# Antibody side chains against an archaeal lipoate–protein ligase

The target is lipoate–protein ligase from Archaea, possibly a single domain of it.

Target sequence: MDSIVKKQFKVAGGKLLKASFSVDEGKLKDVKITGDFFLYPEEAIEGLILSLNDIEFEESIIEKAVSVYLKDNNAEFVGASPNDVAKLFTQEVEDSK

Starting antibody Fv, numbered sequentially along each chain: VH: QVQLVQSGAEVKKTGSSVKVSCKASGYTFTYLPIHWVRQAPGQALEWMGHFIIIRDQTKYNDKFKGRVTLTVDRSMSTAYMELSSLRSEDTAMYYCKTSLVVRHYWGQGTMVTVSS VL: DIVMTQSPDSLAVSLGERATINCKSSQSLDWTDYDLSFVTWYQQKPGQPPKLLIYWGTSRASGVPDRFSGSGSGTDFTLTISSLQAEDVAVYYCQNTKNGVLTFGQGTKVEIK

Predicted starting complex, target first:
């Protein structure tokens, strides 16, 4: 029923982001994010992933959730932006080859 | 399920200190900040400060002029708020809270009564 | 830093009628390029911690009845209860969520007329 979707997104400047997730009734589930990015502190990736579960699968909602988590935890992406993460989930691109 | 459980009510004398605990369960303690908020009887909610656990950083409301100290014990998944030099106007319900975007979690509150 | 001022301090409304609570911030709470705001609304009943009603200015939290809605932009925000029910008797707070510092309005007590 809820198939795992795998996507990737190349950020301007060459960083590659990858996600694995499912969508259930329009909401994100089972989120994983990996890739060539720096997140400070690195442990923030796990809390970021936690904050994305159960939010609507919509680009602006995902971007806002990422922005809020980073701000609330004084965490920082280097080489990627909240918008890049949102596009990773929502853009129509080929699965990784 | 996320749960924040606070220590029990305290009766204190003016000039003493109080330390309230907040034990977190149902999530990994370091992933979310802990905020402390108090409410005097019949009064508005008042933010005291927060501990950003993943950064080991604190920020305090300047109103308390250094009387508040926030600490954590990561091994026990417990946050602490200590308020020193207690005054009668510090009589209040003290809450810890944390939040995700779509869900907010509050402790049950700790009543601290300060008398002469 | 950011002051939140609610009005009125108390409000008596007949069952089934509309209740309107206003909140004004000392600075804009707009989220740039999005029609959302850094405003949260809570409901608090006696002896209980606050319960989340509205986040991001207009988004209803899970399990919150449709009669609750948030609106506004800039420095002026509104919580509306379209048809007051007996269980809606409570104190309502707005909260700024900009910049990681939490500031609350002074609260609005809603009662049945």
């Amino acid at each position: 029923m809820d198939s795992i979707v795998k996507k990737q997104f190349k950020v301007a400047g060459g960083k590659l982001l990858k996600a694995s997730f499912s969508v259930d009734e329009g909401k994100l589930k089972d989120v994983k994010i990996t890739g060539d990015f720096f997140l400070y502190p690195e442990e923030a990736i796990e809390g970021l992933i936690l904050s994305l579960n159960d939010i609507e699968f919509e680009e602006s909602i995902i971007e806002k959730a990422v922005s809020v988590y980073l701000k609330d935890n004084n965490a920082e992406f280097v080489g990627a932006s909240p918008n890049d993460v949102a596009k990773l989930f929502t853009q129509e691109v080929e699965d990784s080859k | 399920q996320v749960q924040l459980v606070q220590s029990g009510a305290e009766v204190k004398k003016t000039g003493s200190s109080v330390k309230v605990s907040c034990k977190a369960s149902g999530y990994t303690f370091t992933y979310l900040p802990i905020h402390w908020v108090r409410q005097a009887p019949g009064q508005a909610l008042e933010w005291m400060g927060h501990f950003i656990i993943i950064r080991d950083q604190t920020k305090y409301n300047d109103k308390f002029k250094g009387r508040v100290t926030l600490t954590v014990d990561r091994s026990m998944s417990t946050a602490y708020m200590e308020l020193s030099s207690l005054r009668s106007e510090d009589t209040a319900m003290y809450y810890c809270k944390t939040s995700l975007v779509v869900r907010h979690y509050w402790g049950q509150g700790t009543m601290v009564t300060v008398s002469s | 830093d950011i002051v939140m001022t609610q009005s009125p301090d108390s409000l008596a409304v007949s069952l089934g009628e509309r209740a309107t609570i206003n909140c004004k911030s000392s600075q804009s709470l707009d989220w740039t390029d999005y029609d959302l705001s850094f405003v949260t609304w809570y409901q608090q009943k006696p002896g209980q911690p606050p319960k989340l009603l509205i986040y991001w200015g207009t988004s209803r939290a899970s399990g919150v009845p449709d009669r609750f809605s948030g609106s506004g932009s800039g420095t002026d925000f509104t919580l509306t209860i379209s048809s007051l029910q007996a269980e809606d008797v409570a104190v309502y707070y707005c909260q700024n969520t900009k910049n990681g510092v939490l500031t609350f309005g002074q609260g609005t007590k809603v009662e049945i007329k």

All structures and effects on binding here come from computation, not from experiment.

## The heavy loops around target N73

Round 1. For the heavy P33Y variant, which way does binding move relative to the starting design, our first reference?

Result: Sharply downward, by prediction. Heavy P33, in CDR-H1, only grazes target D72 and N73. With tyrosine, the complex cannot be modelled reliably. A large ring may not fit here, or the loop may need proline's rigidity.

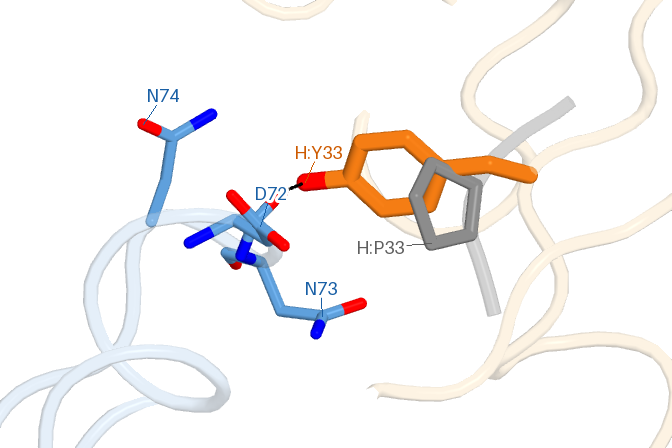
Heavy P33Y beside target D72, N73 and N74, with the old side chain gray, the new one orange and target residues blue. The close-ups each come from a single predicted structure, whose polar contacts are dashed; a bond that most other predictions lack is treated as absent in the text.

Round 2. What is heavy P33N + I52T likely to do to binding?

Result: Likely diminish it. Heavy P33 and CDR-H2's I52 both lie by target N73. Their polar replacements could in principle form hydrogen bonds, but no dependable arrangement emerges, and we cannot separate their effects.

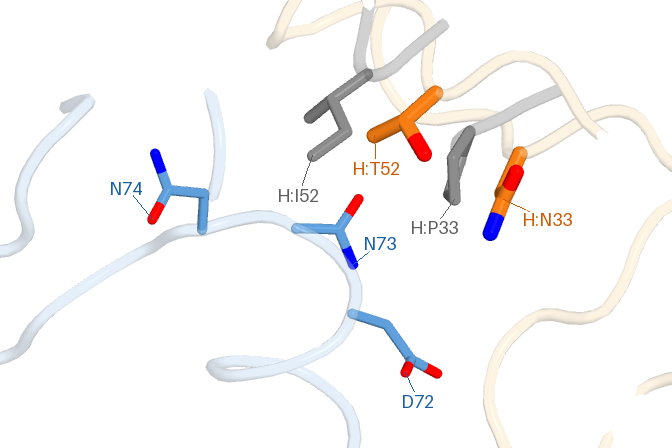
Heavy P33N + I52T near target D72, N73 and N74.

Round 3. Following heavy L32I, how does the binder compare with the reference?

Result: It is predicted to bind worse. Heavy L32 only brushes target Y69 and N73, so its contacts explain little, and the variant's placement is uncertain. Branching closer to the backbone may disturb CDR-H1.

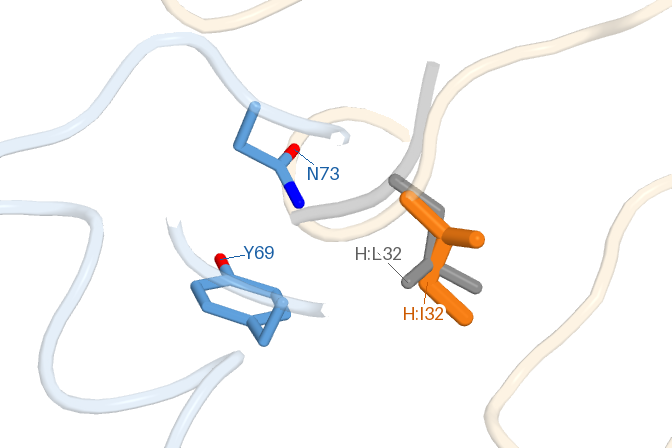
Heavy L32I near target Y69 and N73.

Round 4. In which direction does heavy I52S shift binding?

Result: Downward, in the prediction. Heavy I52 rests against target N73, whereas the serine variant has no trustworthy fit. Serine probably lacks the shape to cover N73: even a polar target residue can suit a nonpolar neighbor.

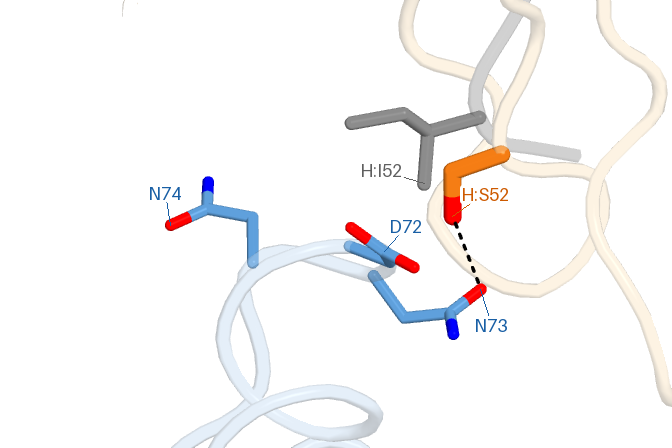
Heavy I52S near target D72, N73 and N74.

Round 5. What should we expect of heavy Q57S?

Result: Likely weaker binding. Heavy Q57, in CDR-H2, hydrogen-bonds to target N74. Serine can also form hydrogen bonds but is probably too short to reach, though the variant's structure is too uncertain to confirm this.

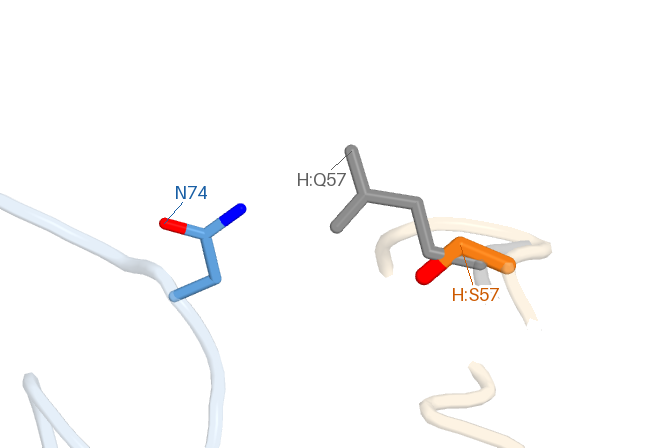
Heavy Q57S beside target N74.

## The target's helical face

Round 6. How does light W56Y compare with the reference?

Result: It is predicted to bind far worse. Light W56, in CDR-L2, spreads over target I61, K64, A65 and V68, a helical patch that is largely nonpolar if we include the lysine's stem. Tyrosine gives no reliable complex, suggesting that its single ring cannot replace tryptophan's broad surface.

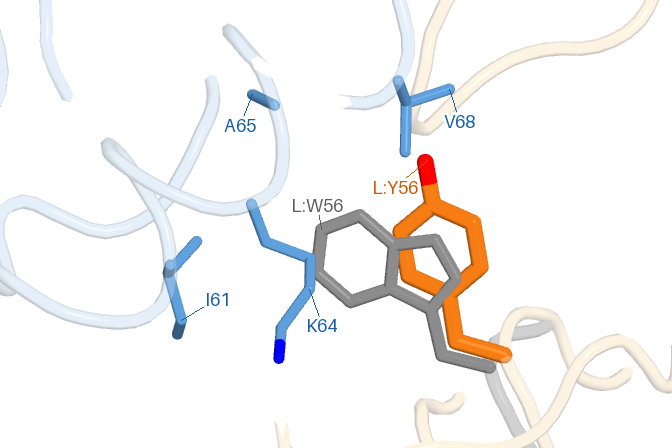
Light W56Y against target I61, K64, A65 and V68.

Round 7. Which way does binding go with heavy Y31R + I52L?

Result: Steeply downward, as computed. Heavy Y31 lies against target E46 and G47 and makes a backbone hydrogen bond with target Y69, while heavy I52 covers target N73. Arginine might seem a natural partner for the nearby glutamates, yet the variant finds no convincing position. Either substitution, or both, could be responsible.

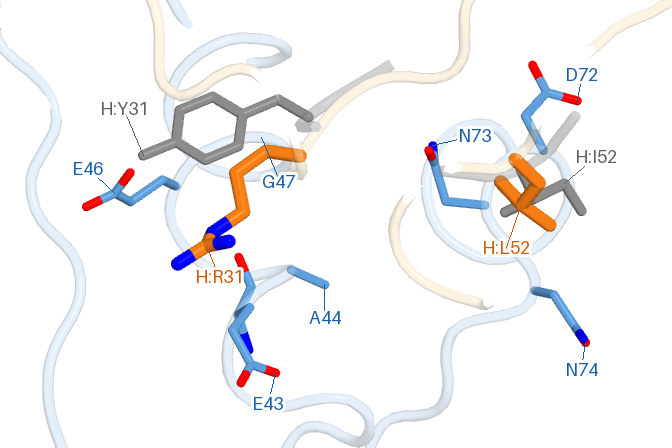
Heavy Y31R + I52L near target E43, E46, G47 and N73.

Round 8. What is heavy L100M likely to do?

Result: Likely diminish binding greatly. Heavy L100, in CDR-H3, touches target L50 and S51. Methionine is also hydrophobic, but it leaves the docking unresolved. Its extra length may be hard to accommodate.

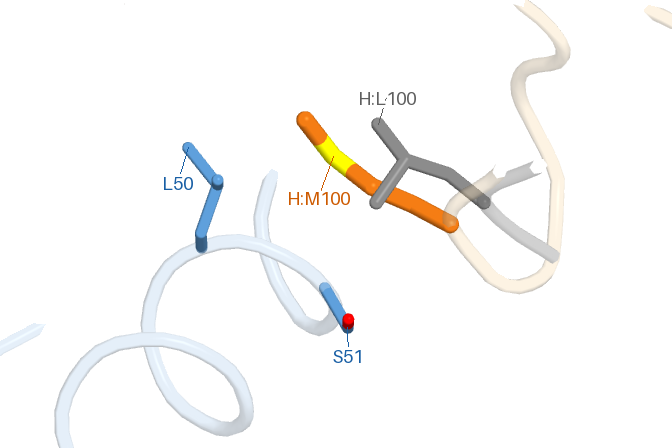
Heavy L100M beside target L50 and S51.

Round 9. Following heavy Y31L, how does the binder measure up?

Result: It is predicted to bind far better and becomes the reference. Leucine keeps the contacts with target E46 and G47 and the backbone hydrogen bond with target Y69. Since the partners are unchanged, they do not explain the gain. Perhaps a compact nonpolar side chain sits more comfortably on the helix, where glycine allows a close approach.

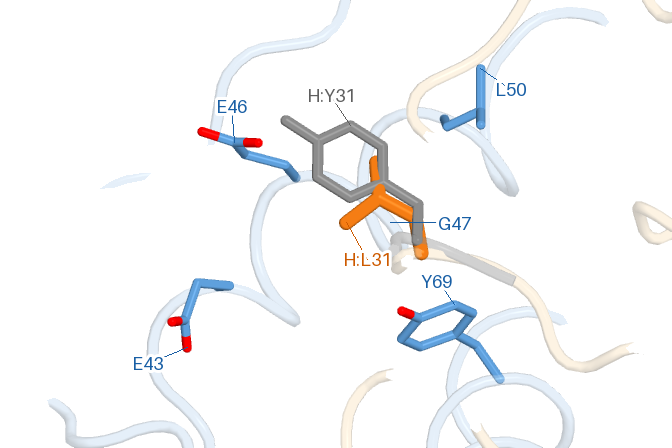
Heavy Y31L among target E43, E46, G47, L50 and Y69.

Round 10. For heavy I52F + light Y34E, what is the direction of any change?

Result: Strongly downward, by prediction, with no credible complex. Heavy I52 meets target N73, while light Y34, in CDR-L1, lies along target S60, E63 and K64 and hydrogen-bonds to E63. Phenylalanine may crowd the first site, and glutamate may repel target E63 at the second. Neither is tested alone.

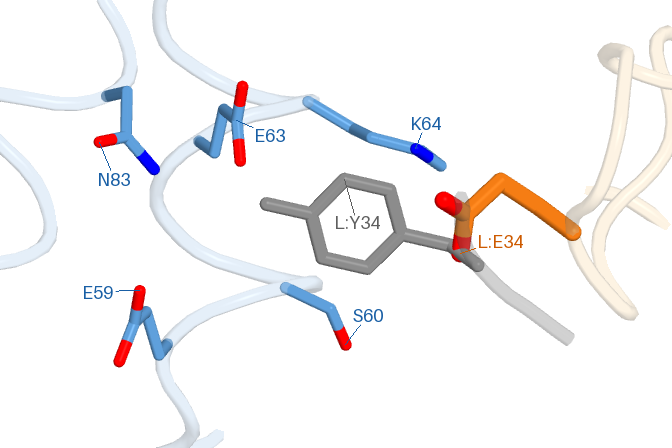
Light Y34E near target S60, E63 and K64.

## Around target P41 and K71

Round 11. What is heavy I54M likely to do to binding?

Result: Likely enhance it, so this variant becomes the reference. At this CDR-H2 position, methionine touches target P41, E43, A44 and N73, just as isoleucine does. The contacts alone give no reason, but a longer, flexible chain may settle better between these residues.

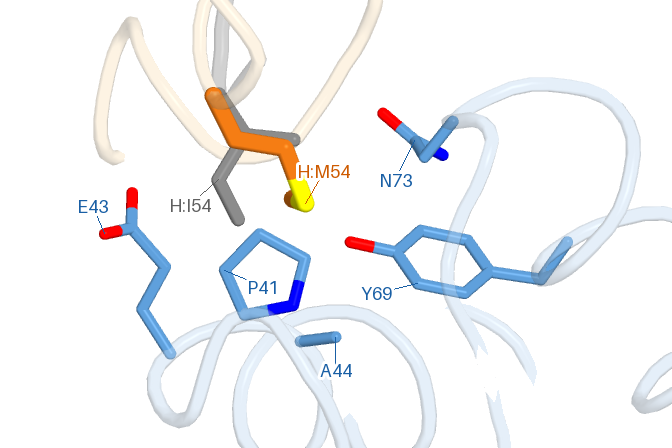
Heavy I54M among target P41, E43, A44, Y69 and N73.

Round 12. How does heavy M54V + L100I compare with that reference?

Result: It is expected to bind far worse, and its placement is unreliable. Valine may be too short to span target P41, E43, A44 and N73 as heavy M54 does. Isoleucine also reshapes the side chain facing target L50 and S51, so this round alone cannot assign the loss.

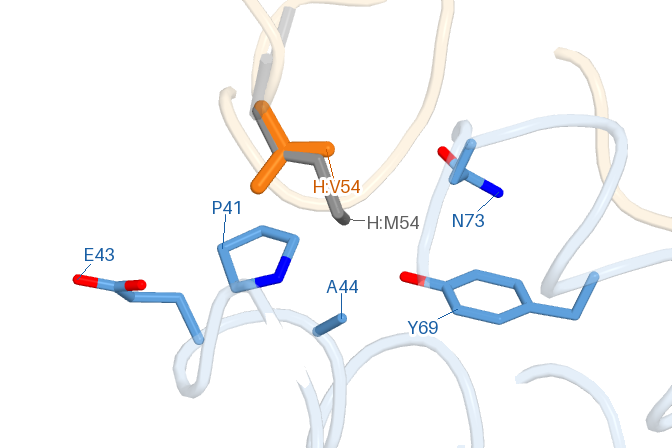
Heavy M54V among target P41, E43, A44, Y69 and N73.

Round 13. Which way does light F38Y + N99D move binding?

Result: Upward, as modelled, and both substitutions enter the reference. In CDR-L3, light N99 hydrogen-bonds to target K71, and aspartate turns this into a salt bridge. In CDR-L1, light F38 has no consistent target contact, while tyrosine just reaches target K64. The charge pair is an appealing explanation, but the gain belongs to the two substitutions together.

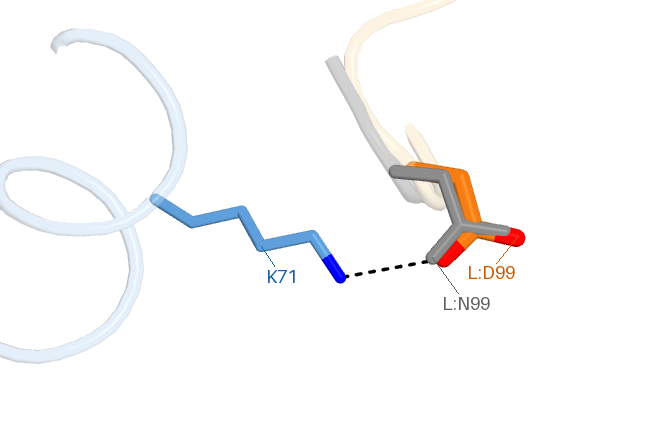
Light N99D beside target K71.

Round 14. What would heavy R55P probably do?

Result: Likely weaken binding severely. Heavy R55, in CDR-H2, lies against target Y40, P41 and N74 and hydrogen-bonds to the N74 backbone. Proline keeps only a touch on N74. Heavy M54 also loses target A44 and N73, and heavy T30 loses its hydrogen bond to target E43. Proline's short, rigid ring seems to unsettle the neighborhood as well as forfeit arginine's reach.

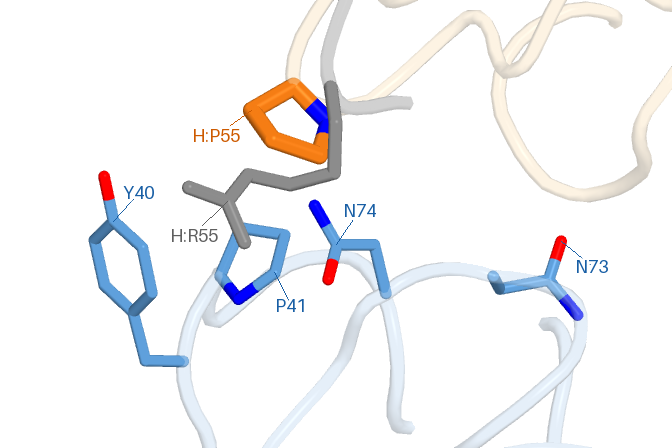
Heavy R55P near target Y40, P41, N73 and N74.

## CDR-H3 and CDR-L1

Round 15. Following heavy L100A, how does the binder compare?

Result: It is predicted to bind comparably, and the reference stays. Alanine keeps target S51 but gives up target L50. Meanwhile heavy L32 picks up L50, and heavy V101 gains target S51 and Y69. The neighbors appear to compensate for the smaller side chain.

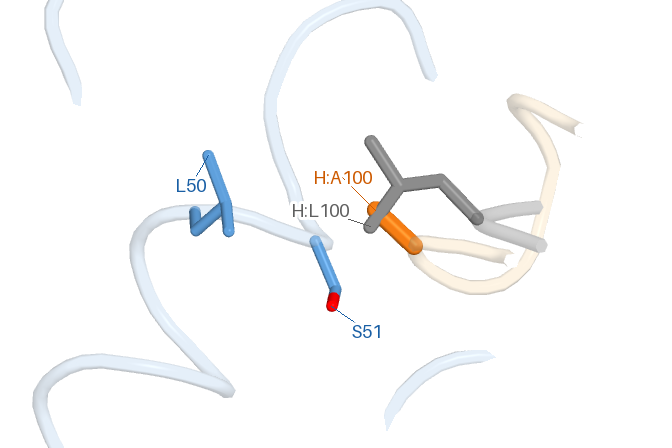
Heavy L100A beside target L50 and S51.

Round 16. Does light W31D move binding up or down?

Result: No directional change is predicted, so it is not kept. Light W31, in CDR-L1, leans on target E63 and K64. Aspartate has no lasting contact, and heavy L31 also loses target E43. Unlike light W56, this tryptophan seems to contribute little overall.

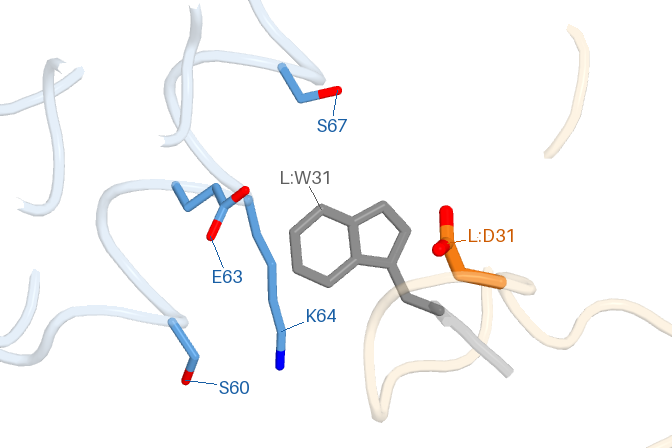
Light W31D near target S60, E63, K64 and S67.

Round 17. What is heavy L100I likely to do by itself?

Result: Likely nothing, and the reference holds. Isoleucine keeps target L50 and S51, and heavy L32 gains L50. This points toward heavy M54V as the trouble in round 12, although the light chain has changed since then.

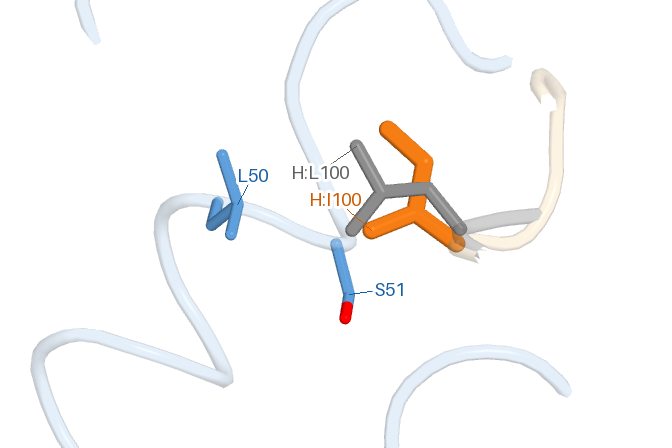
Heavy L100I beside target L50 and S51.

Round 18. How does heavy L100A + light W31D compare with the reference?

Result: Predicted binding is comparable, and neither substitution is adopted. Heavy A100 only skims target L50 and S51, but heavy Y27 and L32 gain L50, and heavy V101 gains S51. Light D31 trades target E63 and K64 for a salt bridge with target K71. Contacts are also lost between heavy L31 and target E43, heavy R55 and target N74, and heavy V102 and target I55. A new salt bridge need not bring a net gain.

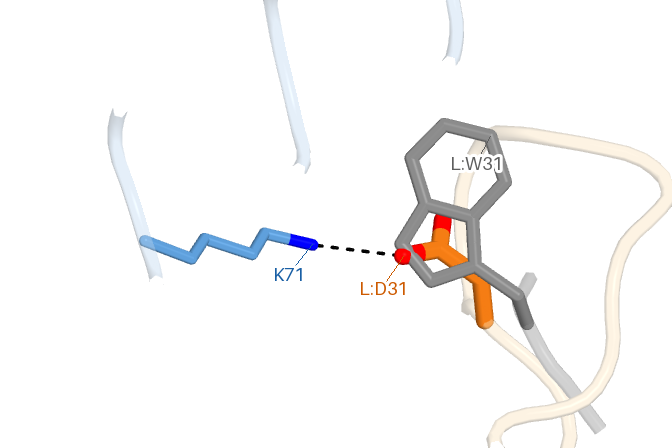
Light W31D near target K71, with the old binder laid onto the new pose.

## What this target wants

The best design is the reference from round 13, carrying heavy Y31L + I54M and light F38Y + N99D. Its interface is confidently modelled, and it is predicted to bind far better than the start.

Final sequence: VH: QVQLVQSGAEVKKTGSSVKVSCKASGYTFTLLPIHWVRQAPGQALEWMGHFIIMRDQTKYNDKFKGRVTLTVDRSMSTAYMELSSLRSEDTAMYYCKTSLVVRHYWGQGTMVTVSS VL: DIVMTQSPDSLAVSLGERATINCKSSQSLDWTDYDLSYVTWYQQKPGQPPKLLIYWGTSRASGVPDRFSGSGSGTDFTLTISSLQAEDVAVYYCQNTKDGVLTFGQGTKVEIK

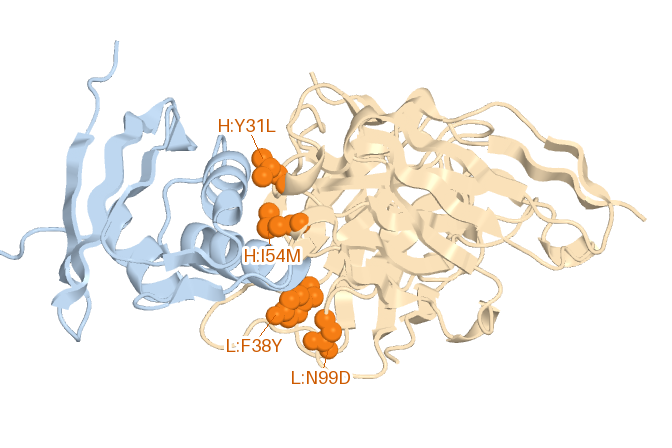
The final complex, with the target pale blue, the binder pale orange and side chains that differ from the start as orange spheres.

The predictions favor nonpolar side chains of the right shape: leucine at heavy 31 against target E46 and G47, methionine at heavy 54 between target P41 and N73, and tryptophan at light 56 across target I61, K64 and A65. They also favor keeping heavy L32, P33 and I52 near target N73, though several of the alternatives are tested only in pairs.

Around these, they favor polar side chains with reach: heavy R55 and Q57 toward target N74, and light D99 toward target K71, taken together with light Y38. Light Y34's hydrogen bond to target E63 looks worth keeping, on paired evidence only. Heavy R103's salt bridge with target D54 is present in the final model but untested.

There is latitude at light 31, which accepts aspartate, and at heavy 100, which accepts alanine or isoleucine. The predictions argue against methionine at heavy 100, tyrosine at heavy 33 or light 56, serine at heavy 52 or 57, proline at heavy 55 and, less certainly, valine at heavy 54.